# Fitting a minibinder to anaphase-promoting complex subunit 2

How can a small protein cover a patch of phenylalanines and methionines while accommodating the polar and charged groups around it? That is the problem posed by this mostly helical site on anaphase-promoting complex subunit 2 from flowering plants.

Target sequence: MIDSSKTSVYGGSCEELLVGDEEGERCVASIEDQIRIEMTIYEKFIMGMLTNFGSMALDRIHNTLKMFCVADPTYDKSLQQLQSFLSGLVSEEKLELRDGMYFLKK

Starting binder, 89 residues: SNFYGFAGLSDEEIEYYLNMASNFLSRMEKKDVKEYSEYDIFFLFAMNKFLRRARRYIKKNGMKESFLKRAKSFLKISEKLIKELKAAQ

Folding the sequences together gives this model.
Amino acid sequence: MIDSSKTSVYGGSCEELLVGDEEGERCVASIEDQIRIEMTIYEKFIMGMLTNFGSMALDRIHNTLKMFCVADPTYDKSLQQLQSFLSGLVSEEKLELRDGMYFLKK
Amino acid sequence: SNFYGFAGLSDEEIEYYLNMASNFLSRMEKKDVKEYSEYDIFFLFAMNKFLRRARRYIKKNGMKESFLKRAKSFLKISEKLIKELKAAQ
């Protein structure tokens, strides 16, 4: 069953990801799907930033996401959450961390 | 705590992001729109949205006229590139 969500559960604006209101057979696991979609969006921003500007430190990535990711979705992650996410990208060999700077992995 | 992303930004920080926009758009103008990568396209739309928000924020908070002028100029460029991209698809 495919669910379409219209309900936001955060203080941020997530109106594009709503659970559908069809009768009786809705799955309520859409929060995990929303988080996965959300993090894919942040990954795309980060890849675009690093493609165009070379390298960036954690704080600069964080502040740039705060500037770009408002309302679709609203970026509300802590610096620690971002660092954990970036560490995951480094583990997946999408990024490289050198001297406090993140680079695209070649 | 930063629901809007812009709240409390210094002139230096606003200028940083305007410079980021300038550098990105300059590179996109030099590139054939048919050669834009998926990341270029994604970032172009994101930059356009950011510039609309930046223009509103700068105007609402009465910031430097030079910032407003730059935001308006970069917004025009991003709109032009989006139009060219759509025409090429």

Every structure and binding outcome here is computed, and none is measured by experiment. Each variant is made from and compared with the working design, the best binder so far.

## F42→M and A46→F

Do F42→M and A46→F make the binder less sticky toward the target? No, it is predicted to become stickier.

Both positions lie in the binder's second helix. A46 touches only target F45, whereas F46 also reaches target I41, F68 and C69. M42 keeps target K44 but gives up F45, and binder F43 loses target F68. The new ring plausibly fills hydrophobic space, though neither change is tested alone. Both enter the working design.

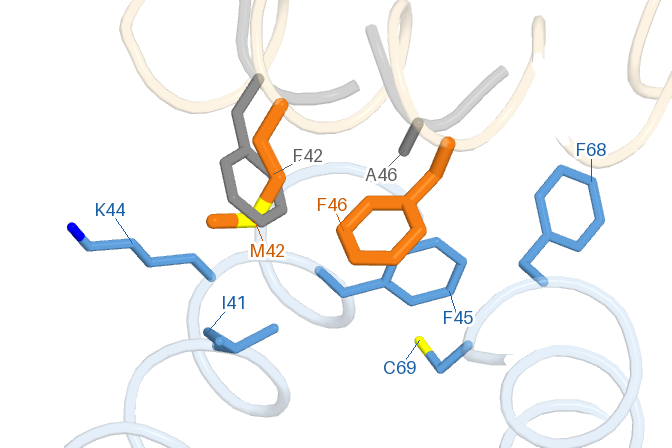
F42→M and A46→F beside target I41, K44, F45, F68 and C69, with old side chains gray, new ones orange and target residues blue. In every panel, a dashed line is a polar contact in that particular model; some don't hold up in repeat predictions, and the text doesn't count them.

## M20→I and F24→H

Do M20→I and F24→H make a better or a worse binder? A far worse one, by prediction, so neither is kept.

In the first helix, I20 retains target F53 and F68 but loses T64, while H24 adds target F53 to N52. Binder E13 and Y17 lose their polar bonds to target R60. The branched isoleucine or the more polar histidine may shift how this helix sits.

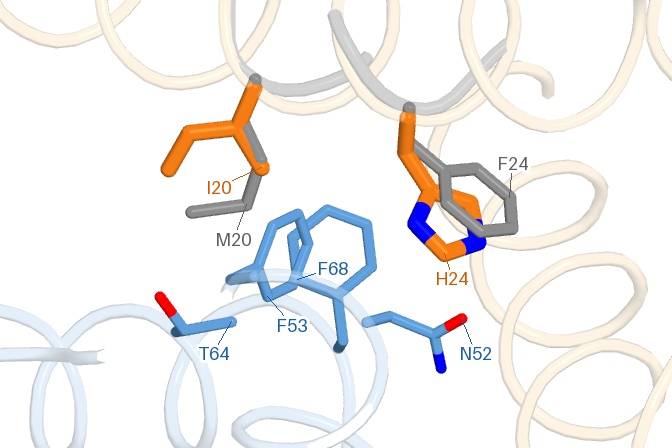
M20→I and F24→H near target N52, F53, T64 and F68, with the old binder laid onto the new pose.

## R27→L

How does R27→L compare with the working design? It is predicted to underperform, and R27 stays.

Leucine in this first-helix position still rests against target N52 but cannot donate arginine's hydrogen bond to that residue's backbone. The missing bond may account for the loss in this setting.

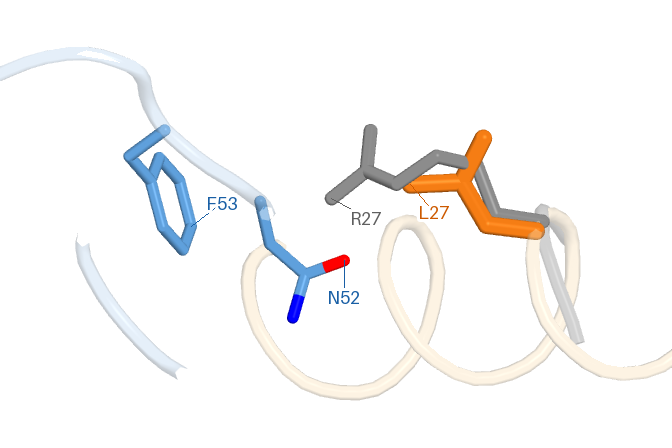
R27→L beside target N52 and F53.

## K49→V

After K49→V, how well does the binder bind? It is expected to bind less well, so K49 stays.

From the second helix, lysine hydrogen-bonds to the backbone of target loop residues V70 and A71. Valine only grazes V70, suggesting that this loop calls for reach and a hydrogen-bond donor.

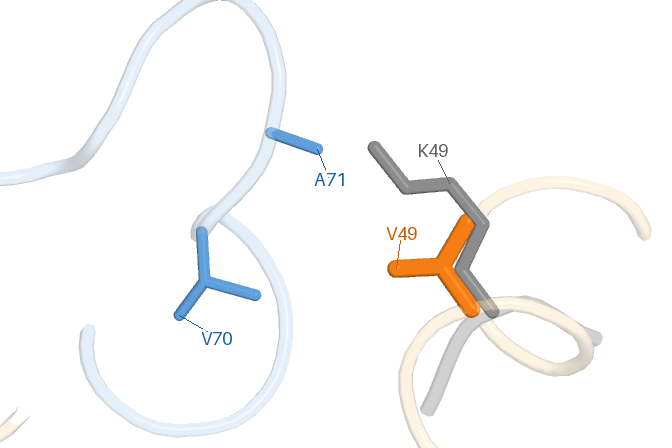
K49→V beside target V70 and A71.

## N23→E and M28→K

Is the effect of N23→E and M28→K on affinity enhancing, neutral or detrimental? The predicted effect is enhancing.

Two marginal first-helix positions become engaged. E23 lies against target F53, which N23 only brushes, and K28 hydrogen-bonds to target N52, which methionine scarcely meets. A polar partner suits that asparagine's amide, but the credit cannot be divided. Both changes are carried forward.

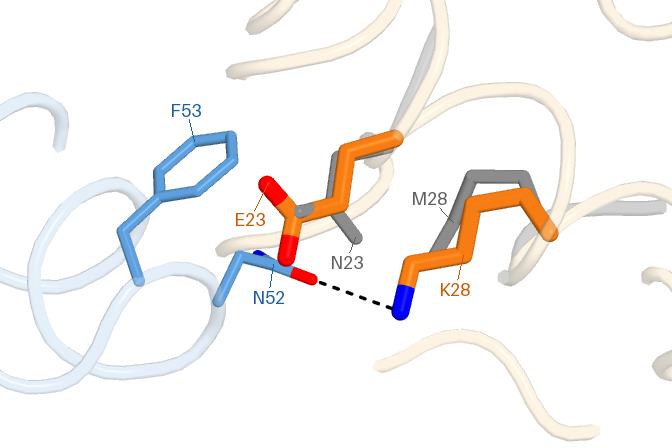
N23→E and M28→K beside target N52 and F53.

## G5→P and Y16→E

With G5→P and Y16→E, does the binder become less sticky? Yes, it is modelled as less sticky, and both are dropped.

P5, in the binder's opening loop, meets target M67 more fully than glycine, but binder Y4 loses target V70 and T74. In the first helix, E16 keeps tyrosine's contact with target R60 and adds a salt bridge, while binder E13 loses its own. The new charge pair thus seems only to replace an existing one.

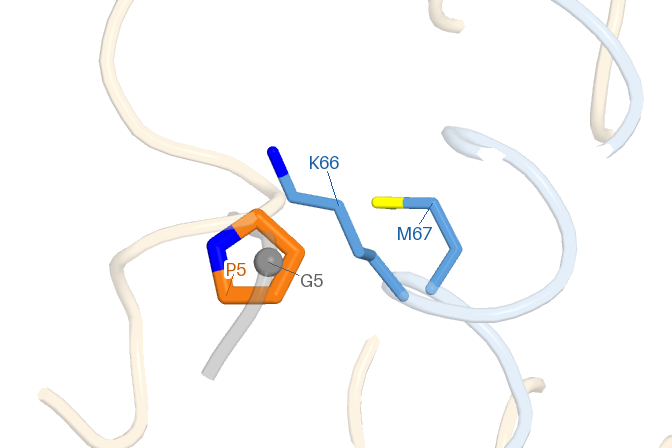
G5→P beside target K66 and M67.

## M42→Y and M47→A

Is the binder better or worse with M42→Y and M47→A? Neither: predicted binding stays comparable, and the working design stands.

In the second helix, Y42 trades target F45 for I41 while keeping K44. A47 nearly loses target F68, but binder A21 now touches that ring. These gains and losses may offset each other.

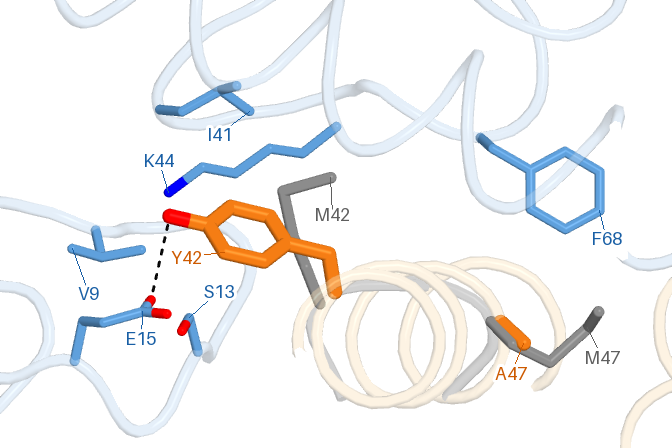
Binder M42→Y and M47→A near target I41, K44 and F68, with the old binder laid onto the new pose.

## G5→P and R27→L

How does a variant with G5→P and R27→L fare against the working design? It is predicted to roughly match it and is not adopted.

P5 gains target M67 and V70 as binder Y4 loses V70 and T74. L27 again forfeits the bond to the backbone of target N52. That loss may matter less now that binder K28 also holds N52, or proline may compensate.

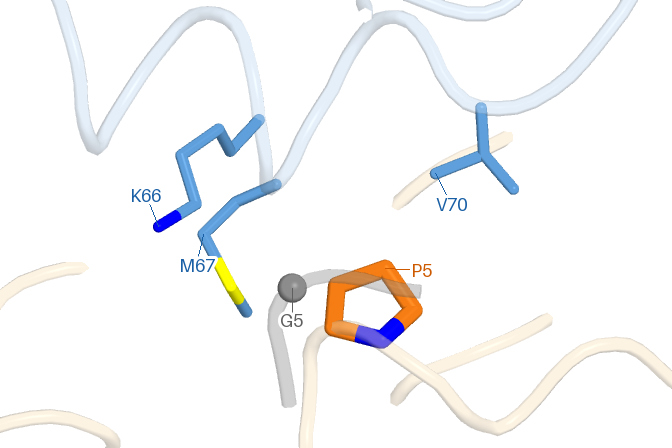
G5→P beside target K66, M67 and V70.

## K28→N

How well does the binder bind after K28→N? Better than before, according to the prediction, and N28 is kept.

Asparagine preserves lysine's hydrogen bond to target N52. Next door, binder R27 gains hydrogen bonds to the N52 side chain and the backbone of target T51. The shorter, neutral residue probably lets arginine settle by easing crowding or charge repulsion.

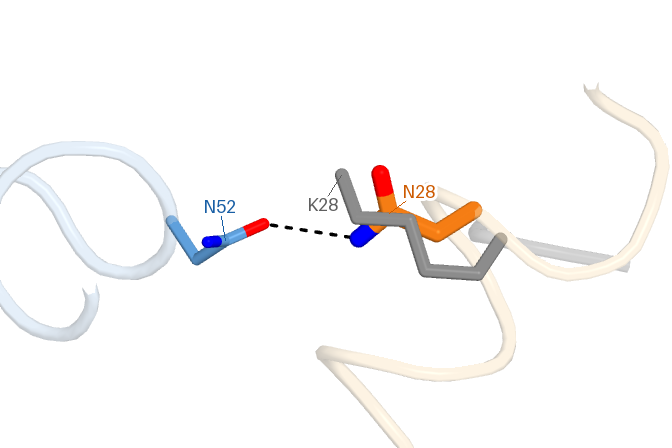
K28→N beside target N52.

## F6→L and M20→I

Are F6→L and M20→I enhancing, neutral or detrimental for affinity? They are computed to be strongly detrimental and are discarded.

Loop residue L6 keeps the contact with target M67. I20 retains target F53 but exchanges M56 and T64 for F68, and binder Y17 and R27 lose hydrogen bonds to target R60 and T51, respectively. Both variants containing I20 fall sharply, which casts suspicion on replacing flexible methionine with a shorter, branched chain.

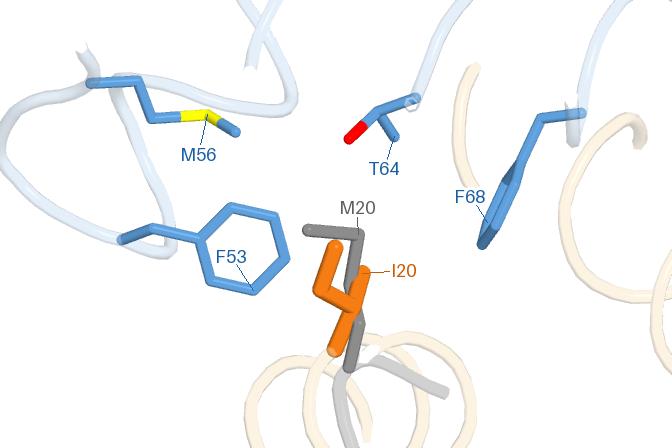
M20→I among target F53, M56, T64 and F68.

## N28→Y and F43→M

Is the binder less sticky with N28→Y and F43→M? Yes, it is predicted to be far less sticky, and neither is retained.

The variant cannot be placed reliably on the target, so its contacts are unknown. In the working design, N28 bonds to target N52, and second-helix F43 nestles among target F45, M49, F53 and F68. Crowding the polar site or removing the central ring could each be costly.

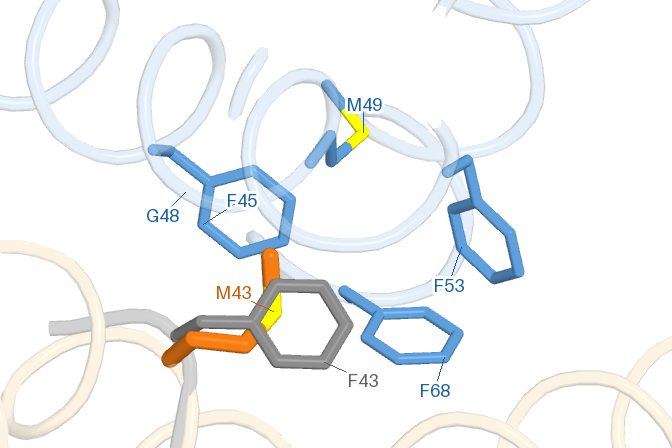
F43→M with target F45, G48, M49, F53 and F68.

## Y4→F and F6→R

Do Y4→F and F6→R yield a better or a worse binder? Neither, as modelled binding is comparable, and the working design is unchanged.

R6 has no lasting contact where F6 touches target M67, but position 4 switches from target V70 to M67. One ring in the opening loop may stand in for another.

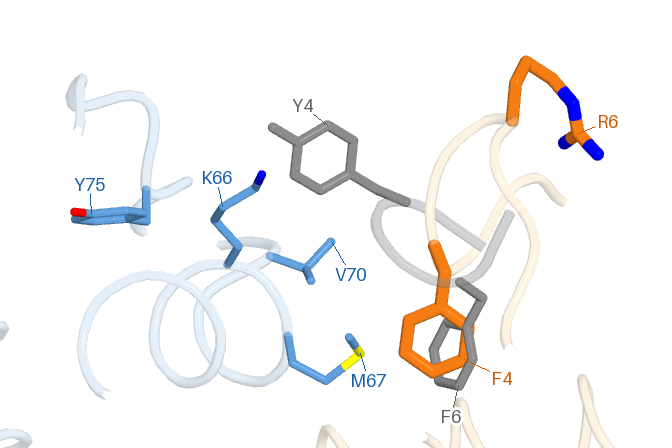
Y4→F and F6→R near target K66, M67, V70 and Y75.

## F6→L

How does F6→L alone compare with the working design? It is expected to perform about equally, and F6 stays.

Leucine covers target M67 as phenylalanine does, so a ring seems unnecessary here. This points to M20→I as the likely cause of the large loss when the two changes are combined.

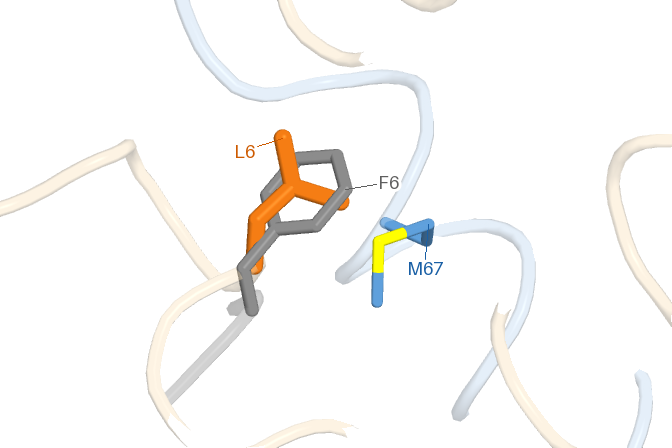
F6→L beside target M67.

## Y39→D and R56→I

After Y39→D and R56→I, how well does the binder hold on? About as well as before, by prediction, and neither is carried forward.

In the second helix, D39 keeps target M47 but loses tyrosine's contact with target K44, forming no salt bridge in return. Binder position 56 has no stable contact either way. Both positions appear tolerant.

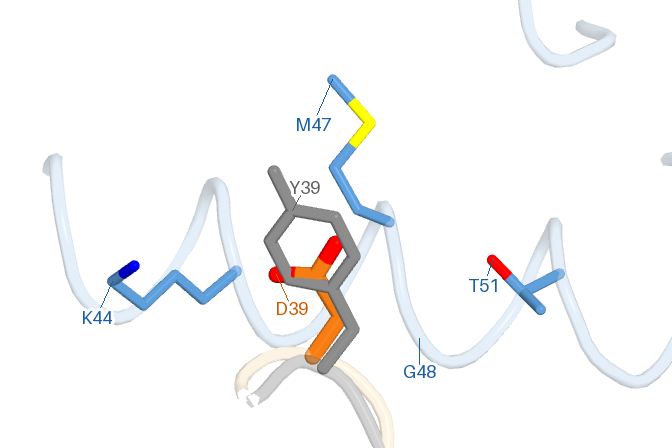
Y39→D near target K44, M47, G48 and T51.

## E23→K and R27→L

Is pairing E23→K with R27→L enhancing, neutral or detrimental? It is neutral for predicted affinity, so the working design remains.

K23 touches target F53 as glutamate does, suggesting that this contact depends on the carbon chain more than the charge. L27 still meets target N52 but loses the hydrogen bonds to it and to T51. The contacts do not explain why this costs so little.

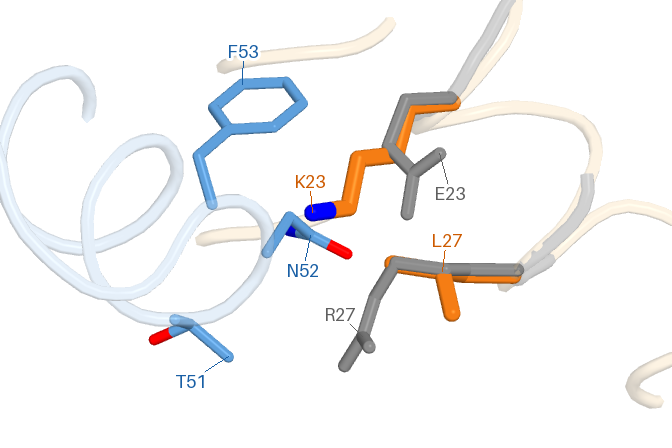
E23→K and R27→L beside target T51, N52 and F53.

## E13→R and R27→Y

Do E13→R and R27→Y leave the binder less sticky? Yes, predicted binding is far weaker, and both are rejected.

No trustworthy bound arrangement emerges. These first-helix changes remove E13's salt bridge to target R60 and the arginine that bonds to target T51 and N52. Because leucine at binder position 27 is sometimes tolerated, repulsion between R13 and target R60 is a reasonable suspect, although tyrosine's bulk could also contribute.

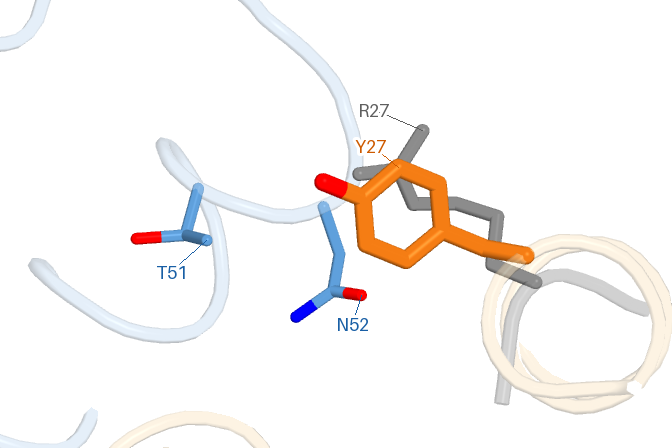
R27→Y near target T51 and N52, with the variant laid onto the earlier design's pose.

## What this target wants from a binder

The best design overall is the one produced by K28→N: SNFYGFAGLSDEEIEYYLNMASEFLSRNEKKDVKEYSEYDIMFLFFMNKFLRRARRYIKKNGMKESFLKRAKSFLKISEKLIKELKAAQ

Relative to the start, it carries N23→E, M28→N, F42→M and A46→F. It is predicted to bind far better, with a confidently modelled interface.

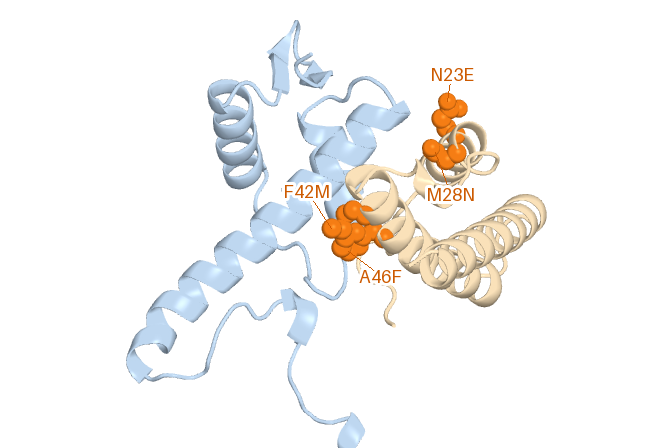
The whole final complex, with the target pale blue, the binder pale orange and side chains that differ from the start as orange spheres.

The predictions favor a hydrophobic core, with binder F43, F46 and F50 together covering target I41, F45, M49, F53, M67 and F68. Beside them, they favor flexible methionine at binder position 20, against target F53, M56 and T64.

Around the rim, they favor matched polar partners. Binder E13 and Y17 engage target R60, a small amide at position 28 joins R27 at target N52, and the long donor K49 is preferred to valine near target V70. Binder positions 4, 6, 39 and 56 accept the alternatives tried.

The predictions argue against isoleucine at binder position 20, and leucine at 27 brings no gain in any setting tested. They also disfavor G5→P with Y16→E and, much more strongly, N28→Y with F43→M and E13→R with R27→Y, although the blame within each pair remains unresolved.